# Interface edits to a minibinder against an Rrf2 family regulator

The target is a bacterial Rrf2 family transcriptional regulator.

Target sequence: MQLLASEEYGLRCLLRVASAPDAAPIAISAIARAEGLSPEYTAKLMRELRLGGLVASVRGAEGGYRLARPAREISVWSALRVLGGEFFPERFCACHGGQREHCVRASDCSIRALWRTLERALQATLERISLEDLRRDERAMRAWLDPITLLPTETQLEAR

Starting binder and first template: REKPENLMFYAQPDQLDEADAVFDEFDAKNPELVARMKQDEDHDEFSKALYQFFSEKYKELFA

Co-folded model of the target and the binder:
Amino acid sequence: MQLLASEEYGLRCLLRVASAPDAAPIAISAIARAEGLSPEYTAKLMRELRLGGLVASVRGAEGGYRLARPAREISVWSALRVLGGEFFPERFCACHGGQREHCVRASDCSIRALWRTLERALQATLERISLEDLRRDERAMRAWLDPITLLPTETQLEAR
Amino acid sequence: REKPENLMFYAQPDQLDEADAVFDEFDAKNPELVARMKQDEDHDEFSKALYQFFSEKYKELFA
């Protein structure tokens, strides 16, 4: 499984907004500098986040953005959906016919059933994780995720 | 409001409809570039193209 770069960068921009001192609005130029992105691409990502209702533009001389809702009310799933993240897009099968105009399995496909099941599992997990939860450092986040998601630890997986 | 970057980077809440229209047109006219940028390809090319597009539209709006 691979995230798009735009999903990764968009979530980093959103987390930067959430981490602004005293919840102060933060300008596109500051976000871009902090995350190592061009101002132009940052502007495009911030627009997507605004259109998705995750950030709001704040009136002021330099412009700026704040979260539209408290960080604990913004799930990682909802953020990825705003950034265009579809694990299994509705049009996926129509775009993957190979040498055929349409996929030969379109009417009855066990593989499609697998992907949709994995999508539901991913959604269920990511809906339990908020933007506020992402403010942990990496070690604390991993320790928090293991029991909250009921996933095997790295040690348990390696023993298999 | 004196330069394209004012609409692109610093749009006030009452300018967002104008900015959004330009972003929408850019995406519609540059789907391959947008797709490549989503894969983190050609960051500089994307940035240059988007800035140039805003610059041209800004001149049309305020000419």

All structures and outcomes described here are computed predictions, not laboratory measurements.

## 1. D20E

D20E lengthens binder Asp20, which rests against target Arg47 and forms salt bridges with Arg47 and Arg50. The predicted result is a large loss of binding. The binder can no longer be placed reliably. Since the charge is unchanged, this arginine pair probably requires the shorter acid.

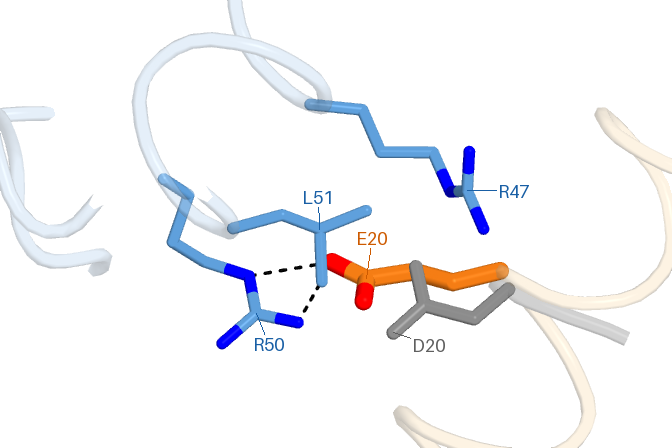
D20E beside target Arg47, Arg50 and Leu51, with the old side chain gray, the new one orange and target residues blue. These views use one predicted model apiece and draw its polar contacts as dashes; the text counts only contacts that most of the models share.

## 2. D24N

D24N neutralizes binder Asp24, a salt-bridge partner of target Arg47. On this prediction, binding would be about the same, and the template stays. Asn24 hydrogen-bonds to Arg47, which may largely substitute for the ion pair.

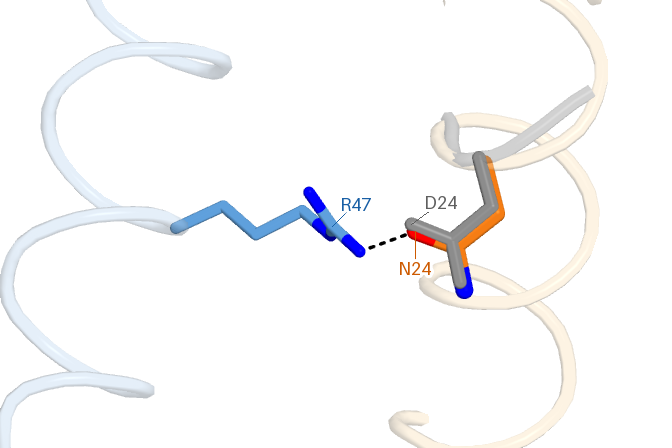
D24N beside target Arg47.

## 3. D14L/F23Y

D14L/F23Y changes binder Asp14, paired with target Arg59, and Phe23, lying against target Ala43, Lys44 and Arg47. The modelled binder ends up binding worse. Leu14 makes no lasting contact, Tyr23 loses Ala43, and binder Gln12 loses its hydrogen bond to target Gly60. Either the missing charge or the added hydroxyl could be responsible.

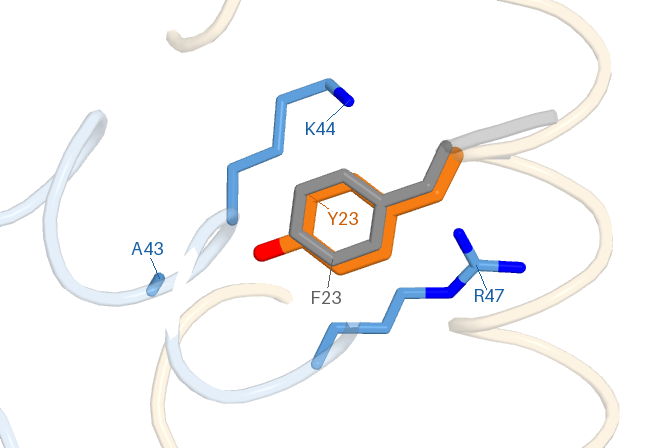
F23Y beside target Ala43, Lys44 and Arg47.

## 4. P13D

P13D replaces binder Pro13, which nestles against target Ser57, Val58 and Arg59. As modelled, the edit appears to impair binding. Asp13 touches only Arg59, and binder Asp14 loses its salt bridge. The proline ring likely provides both a packing surface and a rigid backbone that positions its neighbour.

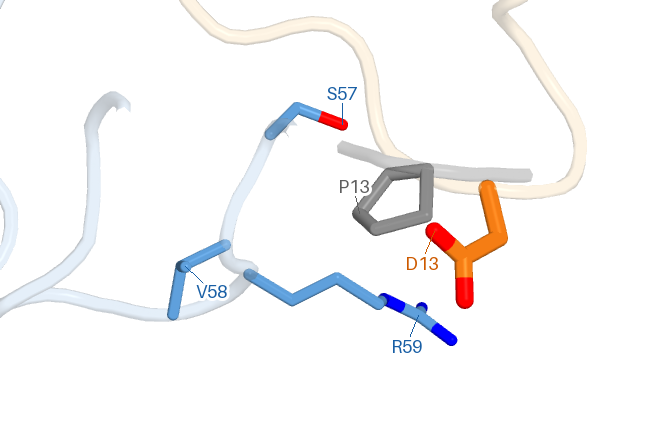
P13D beside target Ser57, Val58 and Arg59.

## 5. Y10N/K38R/E41P

Y10N/K38R/E41P alters binder Tyr10, which touches target Glu62; Lys38, whose backbone bonds to target Ala5 and Ser6; and Glu41, a loop residue without a steady partner. The combination is expected to strengthen the complex and becomes the template.

Asn10 still touches Glu62. Arg38 keeps the backbone bonds, adding a salt bridge to target Glu48 and a hydrogen bond to the target's Leu83 backbone. Pro41 settles against target Ala5, Tyr9 and Tyr41, while binder Asp40 loses its contacts. Arginine's reach and a stiffer loop may both help, but their contributions cannot be separated.

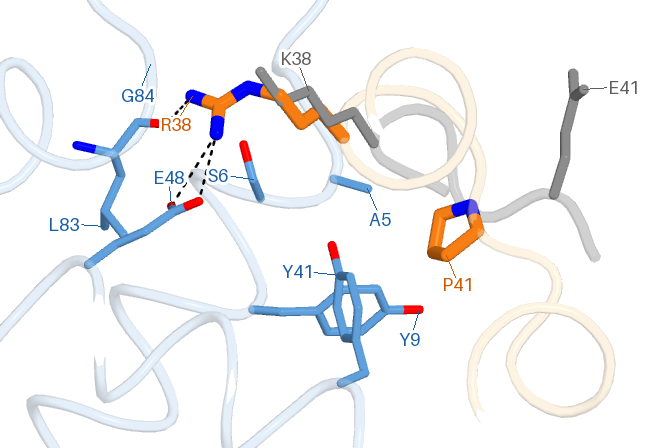
K38R/E41P among target Ala5, Ser6, Tyr9, Tyr41, Glu48, Leu83 and Gly84.

## 6. D14W/R38Q/Y51H

D14W/R38Q/Y51H replaces binder Asp14 and Arg38, paired with target Arg59 and Glu48 respectively, and Tyr51, which grazes target Glu40. Against the template, the computed outcome is negative for binding. Trp14 lies against Arg59, Gln38 loses Glu48 and target Leu83, and His51 hydrogen-bonds to Glu40. The lost salt bridges plausibly outweigh the new contacts.

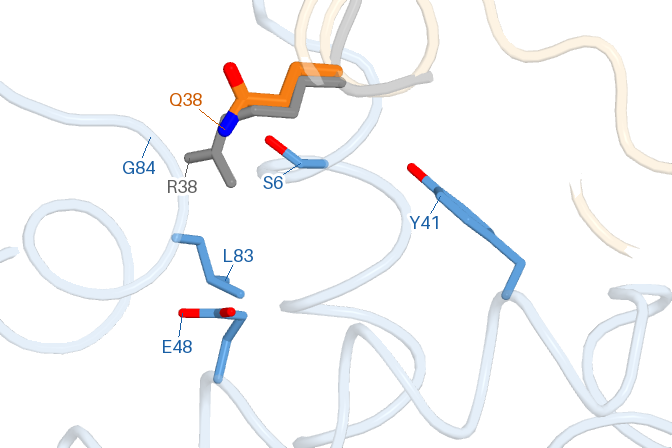
R38Q among target Ser6, Tyr41, Glu48, Leu83 and Gly84.

## 7. Q15D

Q15D changes binder Gln15, a helix 2 residue with no persistent target contact. The prediction is a gain in binding, and this design becomes the template. Asp15 also has no partner. Elsewhere, binder Pro41 and His43 gain hydrogen bonds to target Tyr9 and Ser38 respectively, while other contacts lapse. These shifts do not clearly explain the gain.

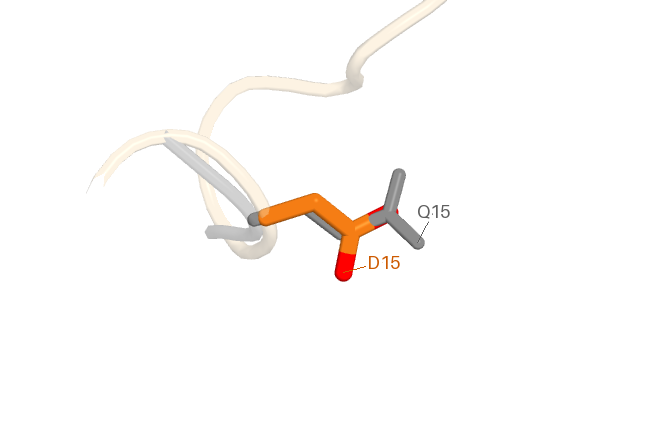
Q15D, with no target residue near enough to draw.

## 8. S47L

S47L enlarges binder Ser47 in helix 4, which hydrogen-bonds to target Ser38 and touches Glu40. On this prediction, binding would be much weaker. Leu47 keeps only the Glu40 contact, and binder His43 loses its bond to the Ser38 backbone. The site seems to suit a small polar side chain.

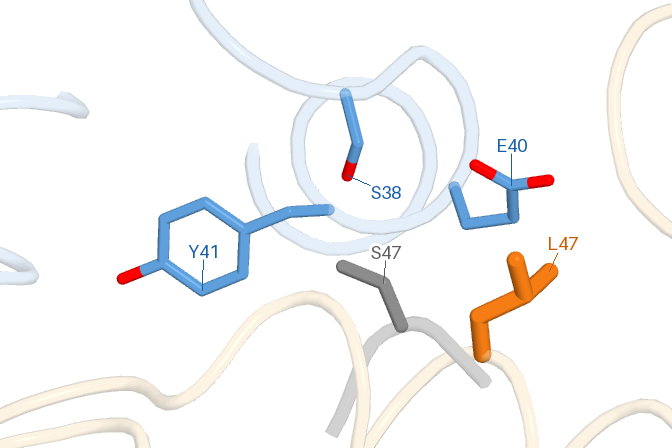
S47L beside target Ser38, Glu40 and Tyr41.

## 9. N10D

N10D adds charge to binder loop residue Asn10, which only brushes target Glu62. The modelled binder ends up binding about as well as before, so the template keeps Asn10. Asp10 contacts target Ala27 and hydrogen-bonds to Ile28 and Ser29. Why these additions bring no benefit is unclear.

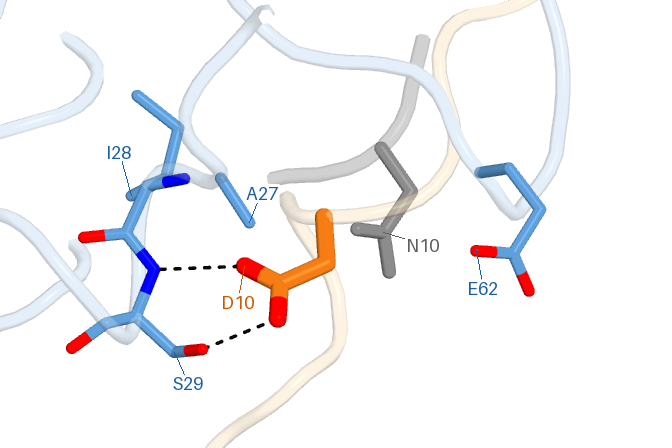
N10D beside target Ala27, Ile28, Ser29 and Glu62.

## 10. D14T/D20R/D24E

D14T/D20R/D24E alters the binder aspartates that pair with target Arg59, Arg47 and Arg50. As modelled, the combination appears to impair binding severely. No trustworthy bound arrangement emerges. Repulsion between Arg20 and the target arginines is a plausible cause, though that edit is not isolated.

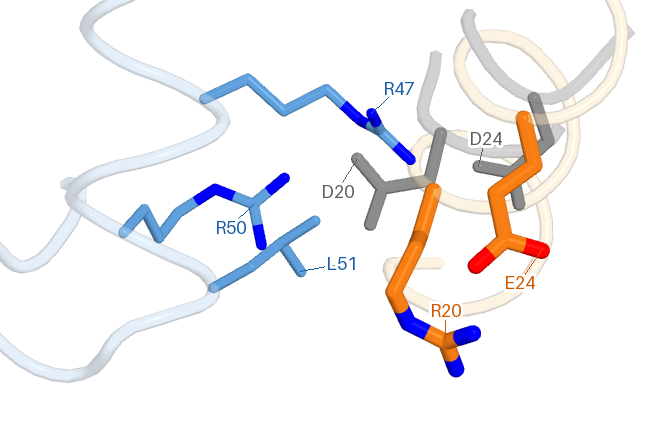
D20R/D24E laid onto the template's pose, beside target Arg47, Arg50 and Leu51.

## 11. L16R/R38A

L16R/R38A replaces binder Leu16, seated against target Arg50 and Ser57, and Arg38, whose side chain reaches target Ser6, Glu48 and Leu83. The pair is expected to weaken the complex greatly. Arg16 hydrogen-bonds to Ser57 but brings positive charge near Arg50, while Ala38 retains only backbone bonds. Repulsion and the lost side-chain contacts may both contribute.

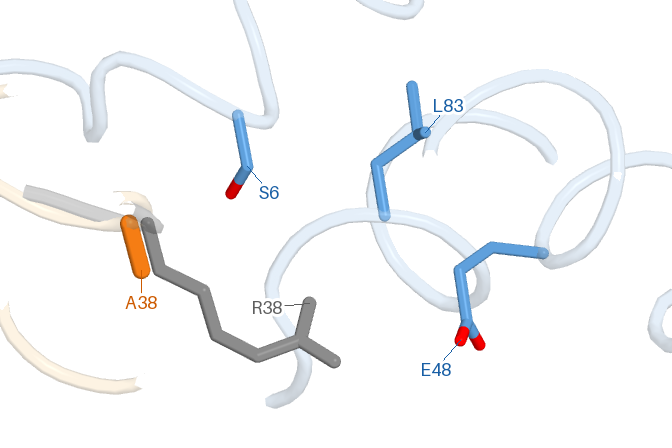
R38A beside target Ser6, Glu48 and Leu83.

## 12. M8L/A11P

M8L/A11P changes binder Met8, which touches target Glu40, and Ala11, whose backbone bonds to target Ser57. The computed outcome is positive for binding, and both edits enter the template. Leu8 now meets target Ala43, which binder Phe9 and Phe23 release, and Pro11 preserves the Ser57 bond. A better nonpolar fit, a more rigid loop, or both could account for the gain.

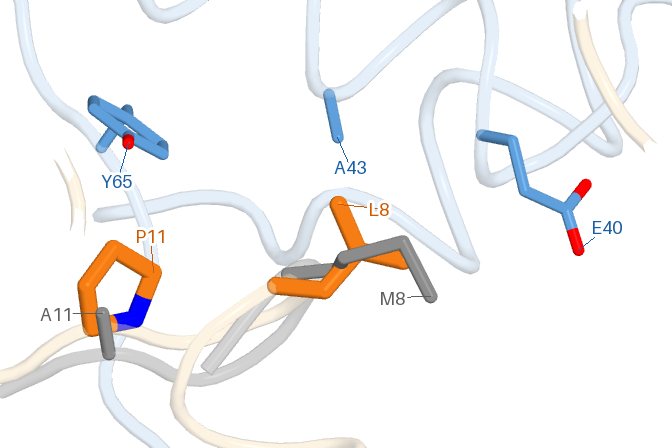
M8L/A11P beside target Glu40, Ala43 and Tyr65.

## 13. D44E/S47L

D44E/S47L changes binder Asp44, which has no regular target partner, and Ser47, bonded to target Ser38. The predicted result is a large loss of binding. Glu44 stays unengaged, while Leu47 presses against target Ser38, Glu40 and Tyr41 without the hydrogen bond. Design 8 points to leucine as the likelier cause.

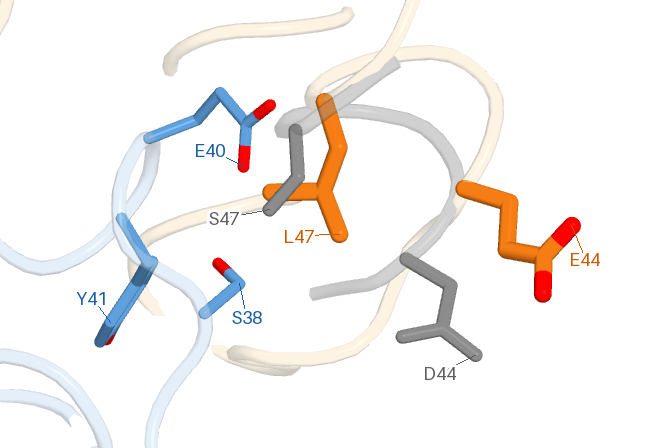
D44E/S47L with target Ser38, Glu40 and Tyr41.

## 14. E18V/F23Y/S47L

E18V/F23Y/S47L alters binder Glu18, without steady contacts; Phe23, against target Lys44 and Arg47; and Ser47, bonded to target Ser38. On this prediction, binding would be weaker. Val18 finds no partner, and Tyr23 adds a hydrogen bond to the target's Ala43 backbone. Leu47 again lacks the Ser38 bond, and binder Arg38 loses its salt bridge. The setback is smaller than in designs 8 and 13, so the accompanying edits may partly compensate.

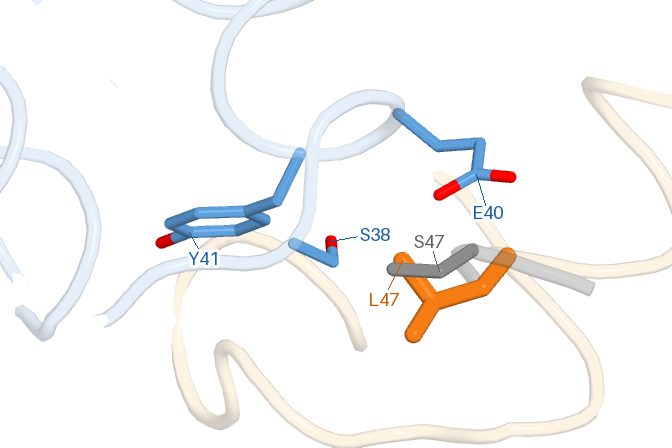
S47L next to target Ser38, Glu40 and Tyr41.

## 15. H43K

H43K replaces binder loop residue His43, which sits against target Leu37 and Tyr41 and bonds to the Ser38 backbone. The modelled binder ends up binding far worse. Lys43 trades these contacts for a hydrogen bond to the target's Gly36 backbone, and binder Arg38 and Pro41 also lose polar contacts. A flexible lysine probably cannot reproduce the ring's combination of packing and hydrogen bonding.

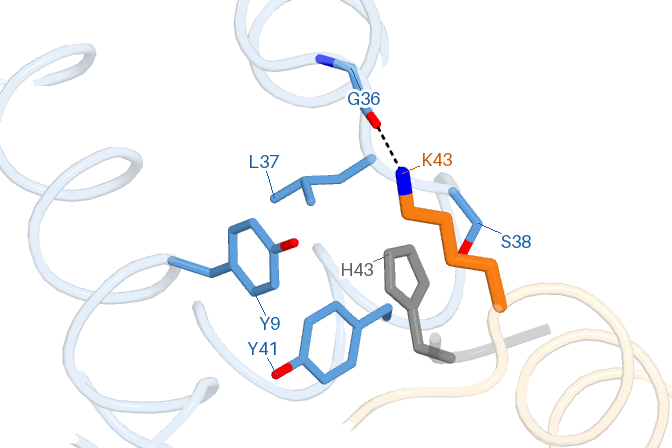
H43K among target Tyr9, Gly36, Leu37, Ser38 and Tyr41.

## 16. Y51L

Y51L removes the ring of binder Tyr51, which leans on target Glu40. As modelled, the edit appears to impair binding sharply. Leu51 scarcely reaches Glu40, and contacts shift across the interface. Tyrosine's reach may help seat helix 4, although the local change hardly explains so large an effect.

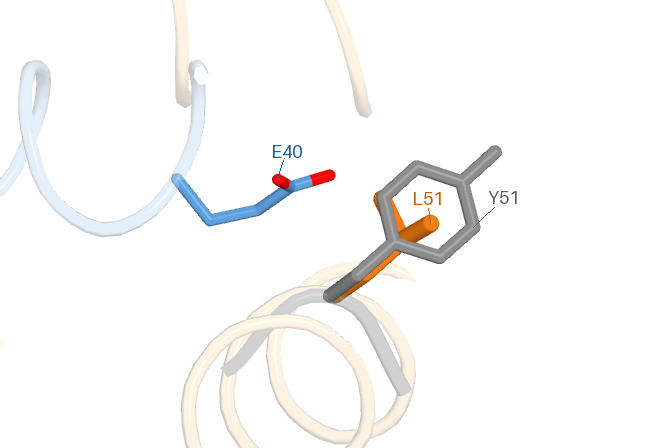
Y51L beside target Glu40.

## 17. D20Y/D27Y/H43Y

D20Y/D27Y/H43Y replaces binder Asp20, paired with target Arg47 and Arg50; Asp27, paired with target Lys44; and His43, against target Leu37, Ser38 and Tyr41. The combination is expected to weaken the complex greatly. The binder's position becomes too uncertain to assign contacts. Lost charge pairing and added bulk are likely factors, with no single edit identifiable as the cause.

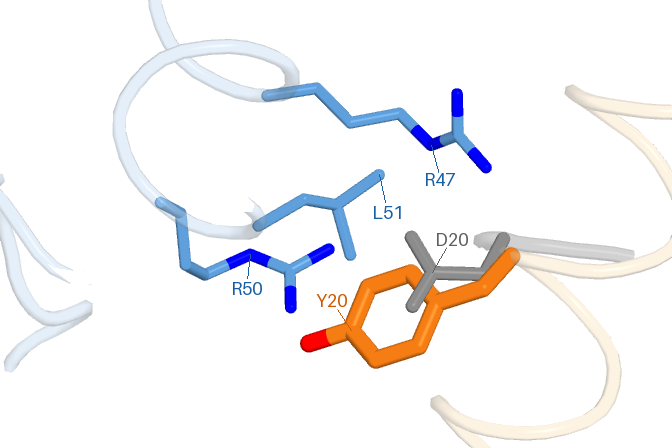
D20Y laid onto the template's pose, beside target Arg47, Arg50 and Leu51.

## What the target wants from a binder

Design 12 is the best overall. It carries M8L/Y10N/A11P/Q15D/K38R/E41P and is predicted to bind far better than the starting binder, with a confidently modelled interface.

Final sequence: REKPENLLFNPQPDDLDEADAVFDEFDAKNPELVARMRQDPDHDEFSKALYQFFSEKYKELFA

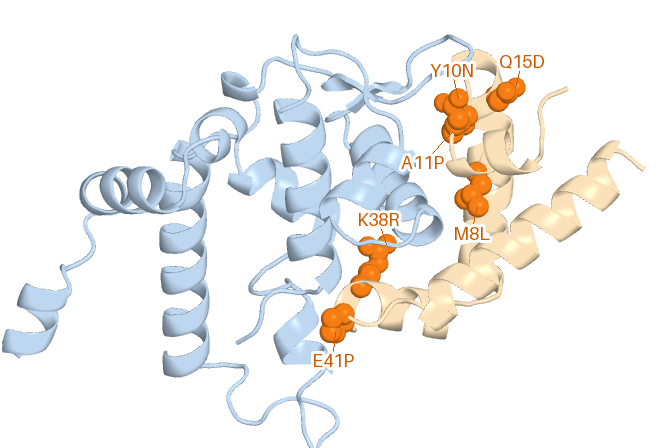
The final complex, with the target pale blue, the binder pale orange and side chains that differ from the start as orange spheres.

The predictions favor acids facing the target's basic residues: above all binder Asp20 at Arg47 and Arg50, along with Asp14 at Arg59 and Asp27 at Lys44. Binder position 24 accepts aspartate or asparagine. At position 38 they favor arginine, which reaches target Glu48, although it is only tested alongside other edits.

Around target residues 37–41, the favored binder side chains are histidine at 43, a small hydrogen-bonding serine at 47 and tyrosine at 51. Binder Pro13 fits against target Val58 and Arg59, while Leu16 and Phe23 supply nonpolar packing along the target's basic helix. Leu8 and the loop prolines at 11 and 41 belong to favorable combinations, and Asp15 helps without a direct contact.

The predictions argue against lengthening binder Asp20 and against aspartate at 13, lysine at 43, or leucine at 47 or 51. Less directly, they also disfavor placing positive charge near target Arg47 and Arg50.